Binder changes against a Desulfurococcales NADH:ubiquinone oxidoreductase 30 kDa subunit domain-containing protein

The surface this binder covers takes in several β-strands, a neighboring helical patch and loops near the target's C-terminus. The target is a Desulfurococcales protein containing the NADH:ubiquinone oxidoreductase 30 kDa subunit domain. All structures, and all judgments of whether a change helps or hurts binding, are computed rather than measured.

Target sequence: MTELKQLKLWLKNSKVEIVEKKQRRLEVRIDDPWKLPGVVKSLLEAYPRGVYLSAITAIDLPEEDSIELDYVFWIIPEKSLLTLKTRVPRSQPRAPSLALLLPAAVPYEQEVYDLFGVVFEGNESLRLGFFTPPDVAGEYPLRKDWNKR

Starting minibinder: QIEEQFEKLLELAQEAKEKNLPDQRYFLMKRIFVLYIYYGEELSEELKKRIKASFQEFKEKTGIDLWADFEFLENQ

Computed backbone of the complex, before any changes:
């Protein structure tokens, strides 16, 4: 039985803080977003045929001057959801792009940029209005201080 | 906090539907779905019902079942 043994060993060896929300749903917080590409590369090497990026989501946290980025991975061999969480400063919301490691990240990074204004360094496809109606493009409508016109 | 994000996403998805913007609508619905998988237990029952109804309407109109890719994850 592989009840997340390889994944838990990988997480322990990476010395990252681990939170198991439910069976087969793990959260890992990565304090420095610029370490994220290295962590994702290690994950892909541990599961060379079994990692699927399901989404990149964000949560606006203005009281903490941050935007939380959640990188949601389905780990097929473990039948498990792994969420890598990091935060970027809301005043300078920049994170490394995962596009070179995972081409599937490109549209998700575009979505977060369009909705929250987070710039993913290295994603040359970023543009406004792709995922929002044109009348709110550039307003970052999922930020908590947004007011619809 | 998270409920406000769901409300805004539902509004954006409805606007994309009304403006006949199917690509935008699809990606907004997928974002609602992923957030629901992660945060759905924190929502009021009223909002959960509205979100599930929106998924069902989307499936009926488009044939796209957002749950199909993730149902086995929920069942272990």
């Amino acid at each position: 039985m592989t009840e997340l043994k390889q994944l838990k060993l990988w997480l322990k060896n990476s010395k990252v803080e681990i939170v198991e929300k439910k069976q087969r749903r793990l959260e890992v917080r990565i304090d420095d977003p610029w370490k994220l590409p290295g962590v994702v590369k290690s994950l892909l090497e541990a599961y060379p045929r079994g990692v699927y990026l399901s989404a990149i989501t964000a949560i606006d946290l203005p009281e903490e001057d941050s935007i939380e980025l959640d990188y949601v991975f389905w780990i097929i061999p473990e039948k498990s959801l792994l969420t890598l969480k990091t935060r970027v400063p809301r005043s300078q919301p920049r994170a490394p792009s995962l596009a070179l490691l995972l081409p599937a990240a490109v549209p998700y990074e575009q979505e977060v940029y369009d909705l929250f204004g987070v710039v993913f360094e290295g994603n040359e496809s970023l543009r406004l209005g792709f995922f929002t109606p044109p009348d709110v493009a550039g307003e970052y409508p999922l930020r908590k201080d947004w007011n619809k016109r | 906090q998270i409920e406000e994000q769901f409300e805004k996403l539902l509004e954006l998805a409805q606007e994309a539907k009304e403006k006949n913007l199917p690509d935008q609508r699809y990606f907004l619905m997928k974002r609602i779905f992923v957030l629901y998988i992660y945060y759905g237990e924190e929502l009021s029952e009223e909002l959960k019902k509205r979100i599930k109804a929106s998924f069902q309407e989307f499936k009926e109109k488009t044939g796209i079942d957002l749950w199909a890719d993730f149902e086995f994850l929920e069942n272990q």

Each trial changes the binder and is compared with the reference, the best design so far. The first reference is the starting design, which the model cannot place reliably on the target.

In trial 1, Phe70Leu/Gln76Met is predicted to leave the binder holding the target about as tightly. Both positions lie in the binder's C-terminal tail, which trades an aromatic ring and an amide for aliphatic side chains. The binding mode remains uncertain, so there are no contacts to interpret.

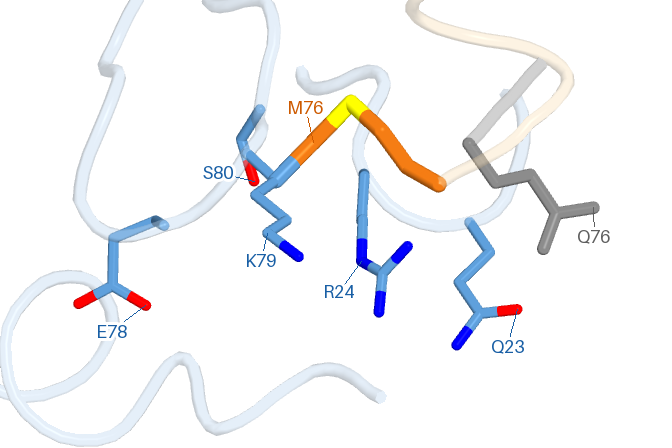
Gln76Met near target Arg24, Glu78 and Lys79, with the old side chain gray, the new one orange and target residues blue. Throughout, dashed lines are the polar contacts of just the one model drawn; the text follows the consensus of the predictions, so the two can differ.

If Gln5Met is made in trial 2, predicted binding is poorer. This removes a hydrogen-bonding amide from the binder's first helix, though without a trustworthy pose the cause stays open.

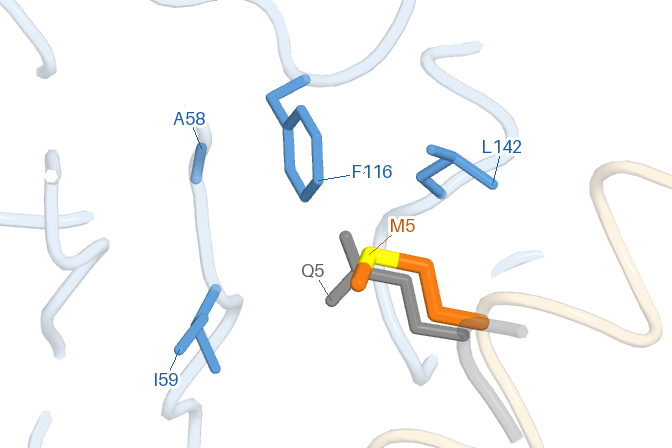
Gln5Met with target Ala58, Ile59, Phe116 and Leu142.

Per the model, Phe70Tyr/Leu73Phe in trial 3 probably leaves recognition of the target intact. The tail gains a hydroxyl and another ring, but the binder still has no settled position.

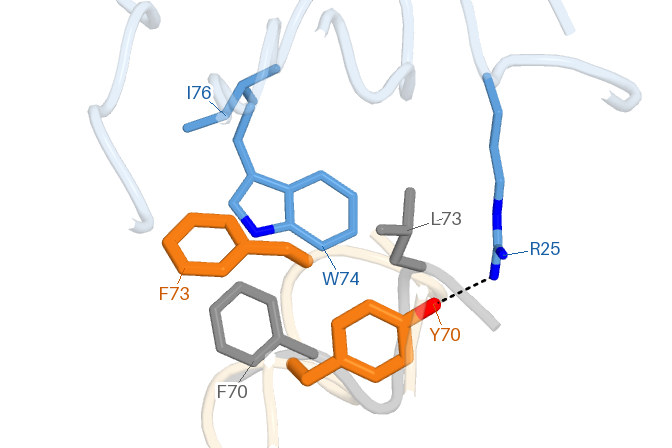
Phe70Tyr/Leu73Phe with target Arg25, Trp74 and Ile76, the old binder overlaid on the new pose.

In trial 4, the Phe27Met/Leu73Ile variant's predicted affinity is roughly maintained. Both the second-helix position and the tail position stay hydrophobic, and the docking stays unresolved.

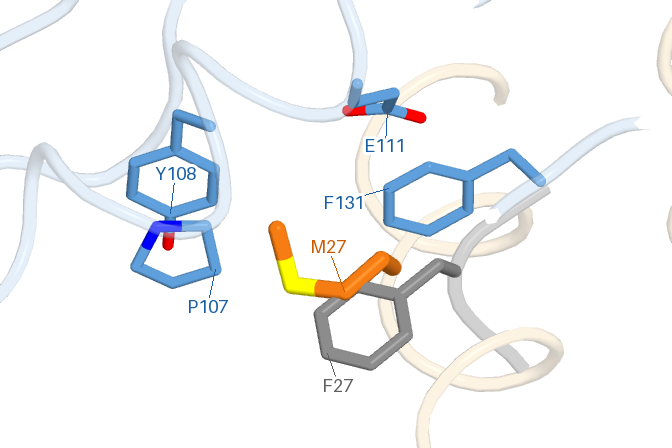
Phe27Met with target Pro107, Tyr108, Glu111 and Phe131.

Looking at Gln5Trp in trial 5, the computed binding verdict is unfavorable. Again no dependable contacts emerge. Since flexible methionine and bulky tryptophan both lose here, I would infer that glutamine's polar amide is useful.

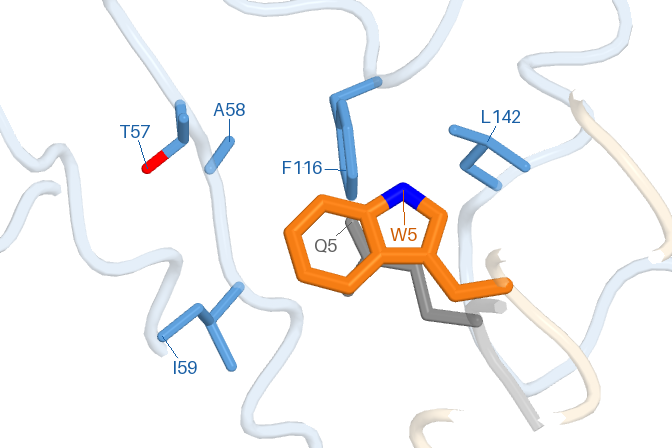
Gln5Trp with target Thr57, Ala58, Ile59, Phe116 and Leu142.

In trial 6, Lys8Glu/Lys30His probably leaves the modelled binder holding the target less tightly. Each helix loses a lysine, with a charge reversal at position 8. The uncertain pose cannot tell us which change matters.

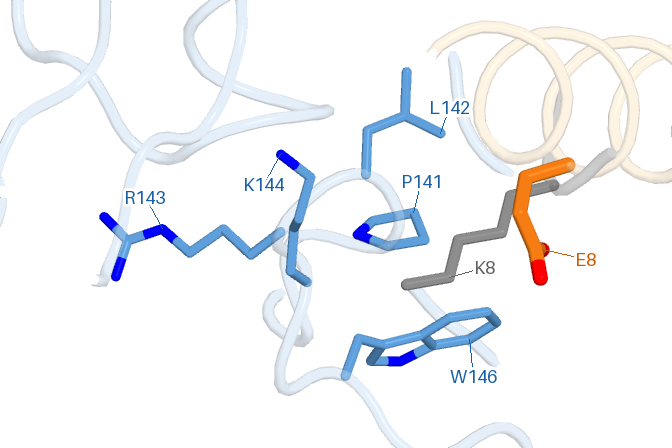
Lys8Glu with target Pro141, Leu142, Arg143 and Trp146.

If Glu15Phe/Leu73Asn is made in trial 7, binding is expected to be comparable. The first helix becomes greasier and the tail more polar, without a clear binding mode appearing.

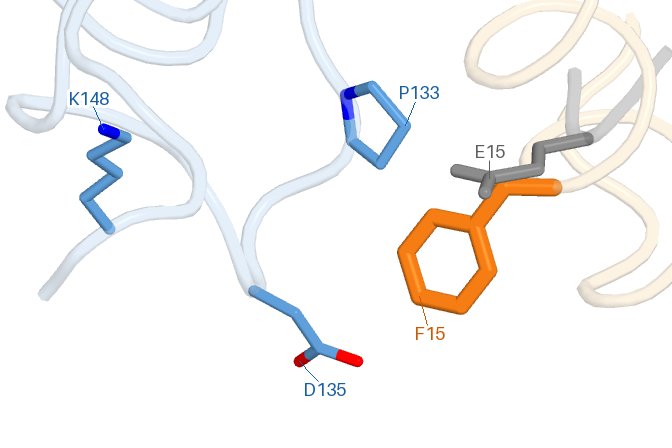
Glu15Phe with target Pro133, Asp135 and Lys148.

Per the model, Ile37Val in trial 8 probably has little effect on recognition. It trims one carbon from a side chain in the second helix, and placement remains ambiguous.

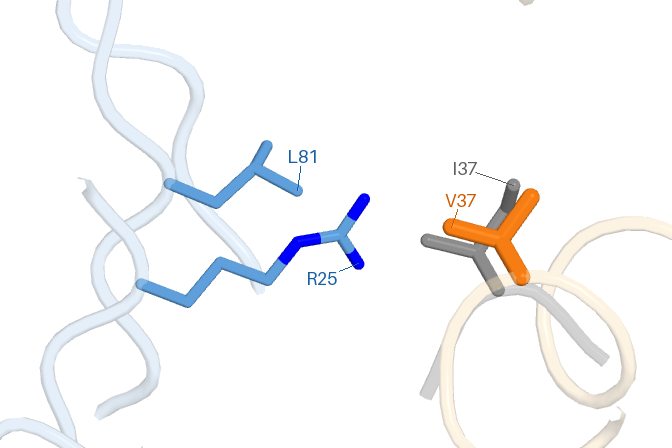
Ile37Val with target Arg25 and Leu81.

In trial 9, the Gln1Phe/Lys30Pro variant's computed affinity decreases. Proline could disrupt the middle of the second helix, and both losing variants at position 30 lack the lysine. However, each carries another change, here at the N-terminus, and neither has a reliable pose. The starting design is still the reference.

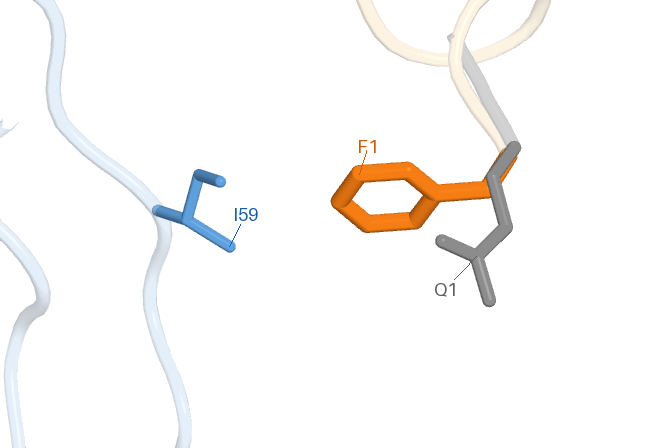
Gln1Phe with target Ile59, the old binder overlaid on the new pose.

Looking at Asp23Phe in trial 10, the predicted verdict is favorable. The binder now docks convincingly, with the new ring on its second helix resting against target Pro107 and Phe130. Aspartate would offer those nonpolar side chains little and is costly to strip of water, so phenylalanine plausibly supplies a hydrophobic anchor. This design becomes the reference.

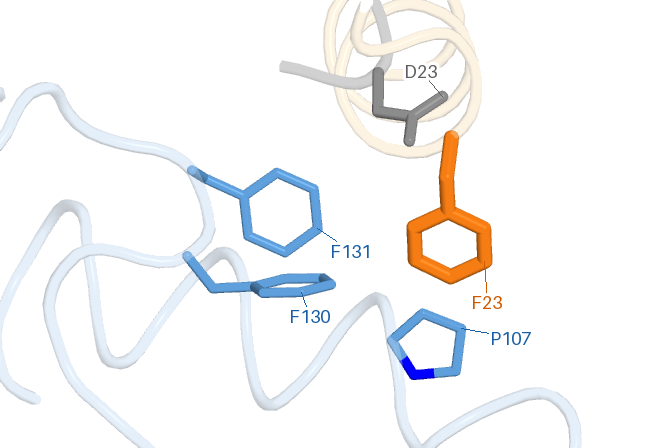
Asp23Phe with target Pro107, Phe130 and Phe131.

In trial 11, Tyr38Leu/Phe72Glu is predicted to leave the binder gripping the target more tightly. Tyr38, in the second helix, lies against target Val72 and hydrogen-bonds to target Thr83, whereas leucine only grazes these and target Leu81. In the tail, Phe72 contacts target Trp74 and Lys79; glutamate keeps only the lysine, whose charge it complements.

Elsewhere, binder Gln5 gains a hydrogen bond to the target's Ala58 backbone and contact with its Leu142, which fits the earlier losses at position 5. Binder Phe23 leaves target Pro107, and binder Asp69 leaves target Trp74. The local losses do not explain the gain, so perhaps the smaller side chains let the binder seat better. Both changes carry forward.

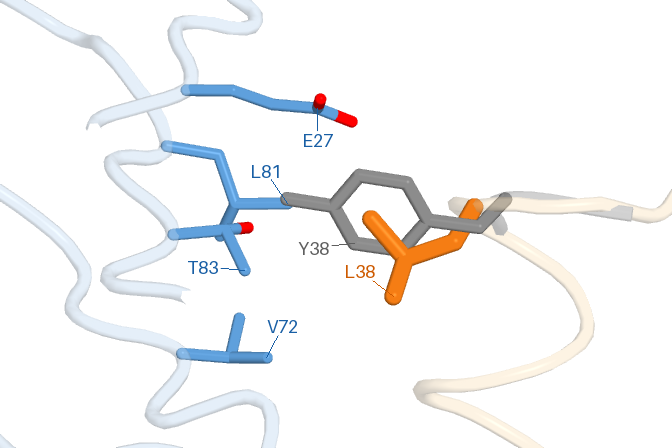
Tyr38Leu with target Glu27, Val72, Leu81 and Thr83.

If Arg31Gln/Leu35Met is made in trial 12, modelled binding is better. Both sit in the second helix. Arg31 hydrogen-bonds to the target's Ile56 backbone, contacts its Thr57 and Leu115, and forms a salt bridge with its Glu111. Glutamine keeps the backbone bond and Thr57 contact, gives up Leu115, and meets Glu111 with a neutral hydrogen bond. Position 35 leans on target Thr57 either way. An amide may be cheaper to bury than arginine, or methionine may fit more easily; the trial cannot separate them. Both enter the reference.

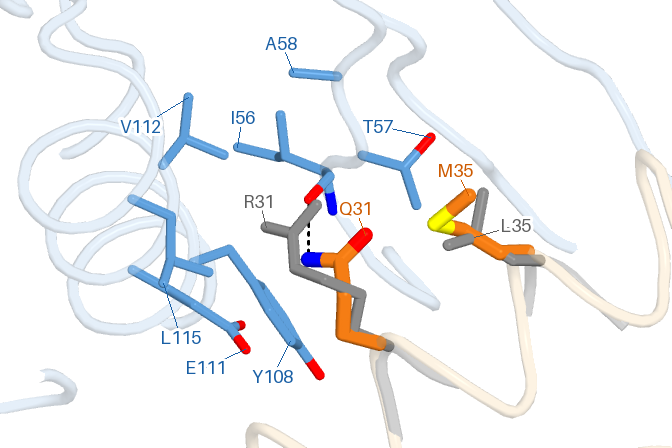
Arg31Gln/Leu35Met with target Ile56, Thr57, Glu111 and Leu115.

Per the model, Lys8Arg/Gln76Asn in trial 13 probably leaves recognition about the same. Arginine repeats what Lys8 does, bonding to the target backbone at Pro141 and Arg143 and lying along target Leu142 and Trp146, so either long cation seems suitable. Gln76 only brushes target Lys79, while Asn76 and binder Leu73 now reach target Arg24. The reference stays.

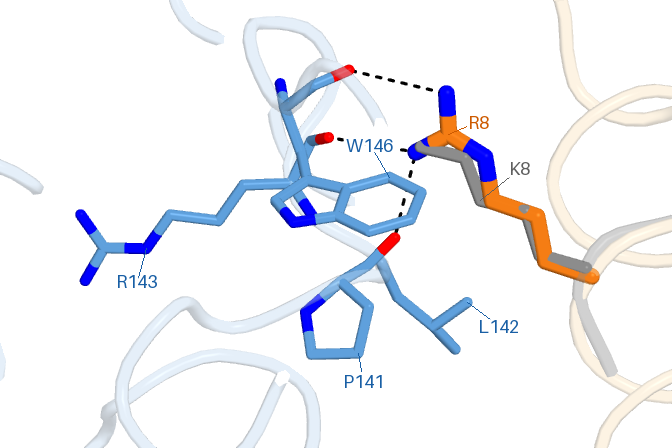
Lys8Arg with target Pro141, Leu142, Arg143 and Trp146.

In trial 14, the Asp69Pro/Gln76Asn variant's predicted affinity is essentially maintained. Tail residue Asp69 has no consistent partner, and proline only skims target Tyr52 and Trp74. Position 76 trades a faint contact with target Lys79 for one with target Lys22. Such glancing contacts presumably add little, and the pair is dropped.

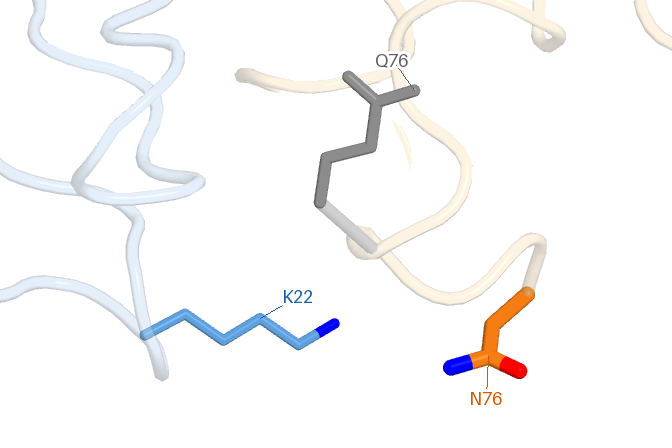
Gln76Asn with target Lys22, the old binder overlaid on the new pose.

Looking at Phe70Tyr/Gln76Asn in trial 15, the computed verdict is favorable. Phe70 rests on target Trp74 alone. Tyrosine keeps that contact, adds target Tyr52 and Leu81, and hydrogen-bonds to target Tyr52 and Ser54, suiting a patch that mixes rings with hydroxyls. Asn76 bonds through its backbone to target Lys22. Binder Glu72 and Leu73 also meet target Arg24, while binder Lys30 loses a hydrogen bond to target Tyr108.

Tyrosine looks the likelier contributor, since Gln76Asn brings no gain in its other pairings, but neither is tested alone. Context may matter too, as Tyr70 brings no gain alongside Leu73Phe in the starting design. Both changes carry forward.

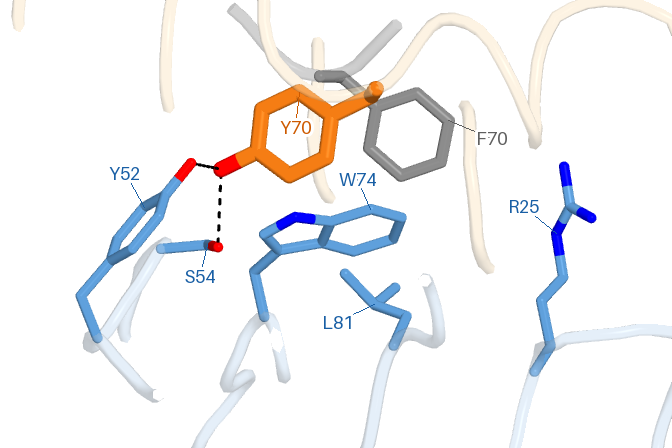
Phe70Tyr with target Tyr52, Ser54, Trp74 and Leu81.

In trial 16, Glu15Arg/Phe27Tyr probably leaves the modelled binder holding the target just as tightly. Position 15 lies against target Pro133 with either charge. Either ring at position 27 sits among target Pro107, Tyr108 and Phe131, and the added hydroxyl finds no hydrogen-bond partner on the target. The reference stays.

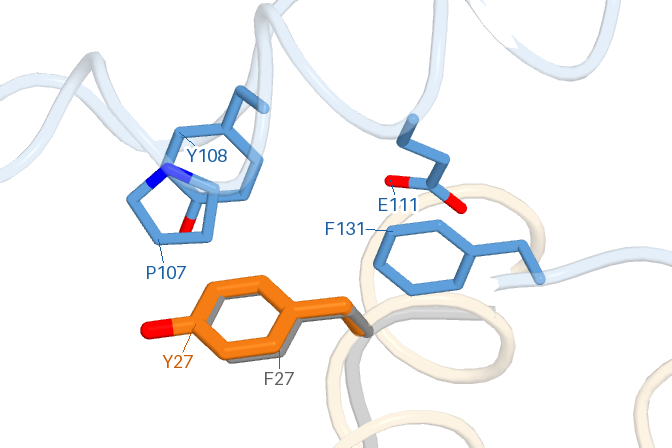
Phe27Tyr with target Pro107, Tyr108, Glu111 and Phe131.

The best design overall is therefore that of trial 15, carrying Asp23Phe/Arg31Gln/Leu35Met/Tyr38Leu/Phe70Tyr/Phe72Glu/Gln76Asn. It is predicted to bind far better than the start, with a confidently modelled interface.

Final sequence: QIEEQFEKLLELAQEAKEKNLPFQRYFLMKQIFVMYILYGEELSEELKKRIKASFQEFKEKTGIDLWADYEELENN

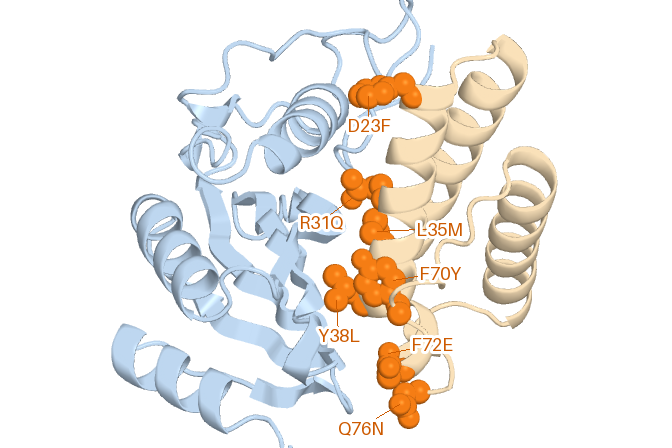
The final complex, with the target pale blue, the binder pale orange and side chains that differ from the start as orange spheres.

So what does this target want? The predictions favor aromatic rings at binder positions 23 and 27, covering target Phe130 and the Pro107, Tyr108 and Phe131 patch; Phe23 is the only gain traced to a single change. They also favor side chains that reach the target's backbone: Gln5 to Ala58, lysine or arginine at 8 to Pro141 and Arg143, Lys30 to Ser54, and Gln31 to Ile56.

In the tail, the favored design sets Tyr70 against target Tyr52, Ser54 and Trp74, Glu72 in a salt bridge with target Lys79, and Leu73 against target Arg24, Arg25, Trp74 and Leu81. Glu72, Tyr70 and Gln31 arrive with Leu38, Asn76 and Met35 respectively, so keep them as pairs. The predictions argue against aspartate at 23, methionine or tryptophan at 5 and, less firmly, replacing Lys8 with an acid or Lys30 with histidine or proline.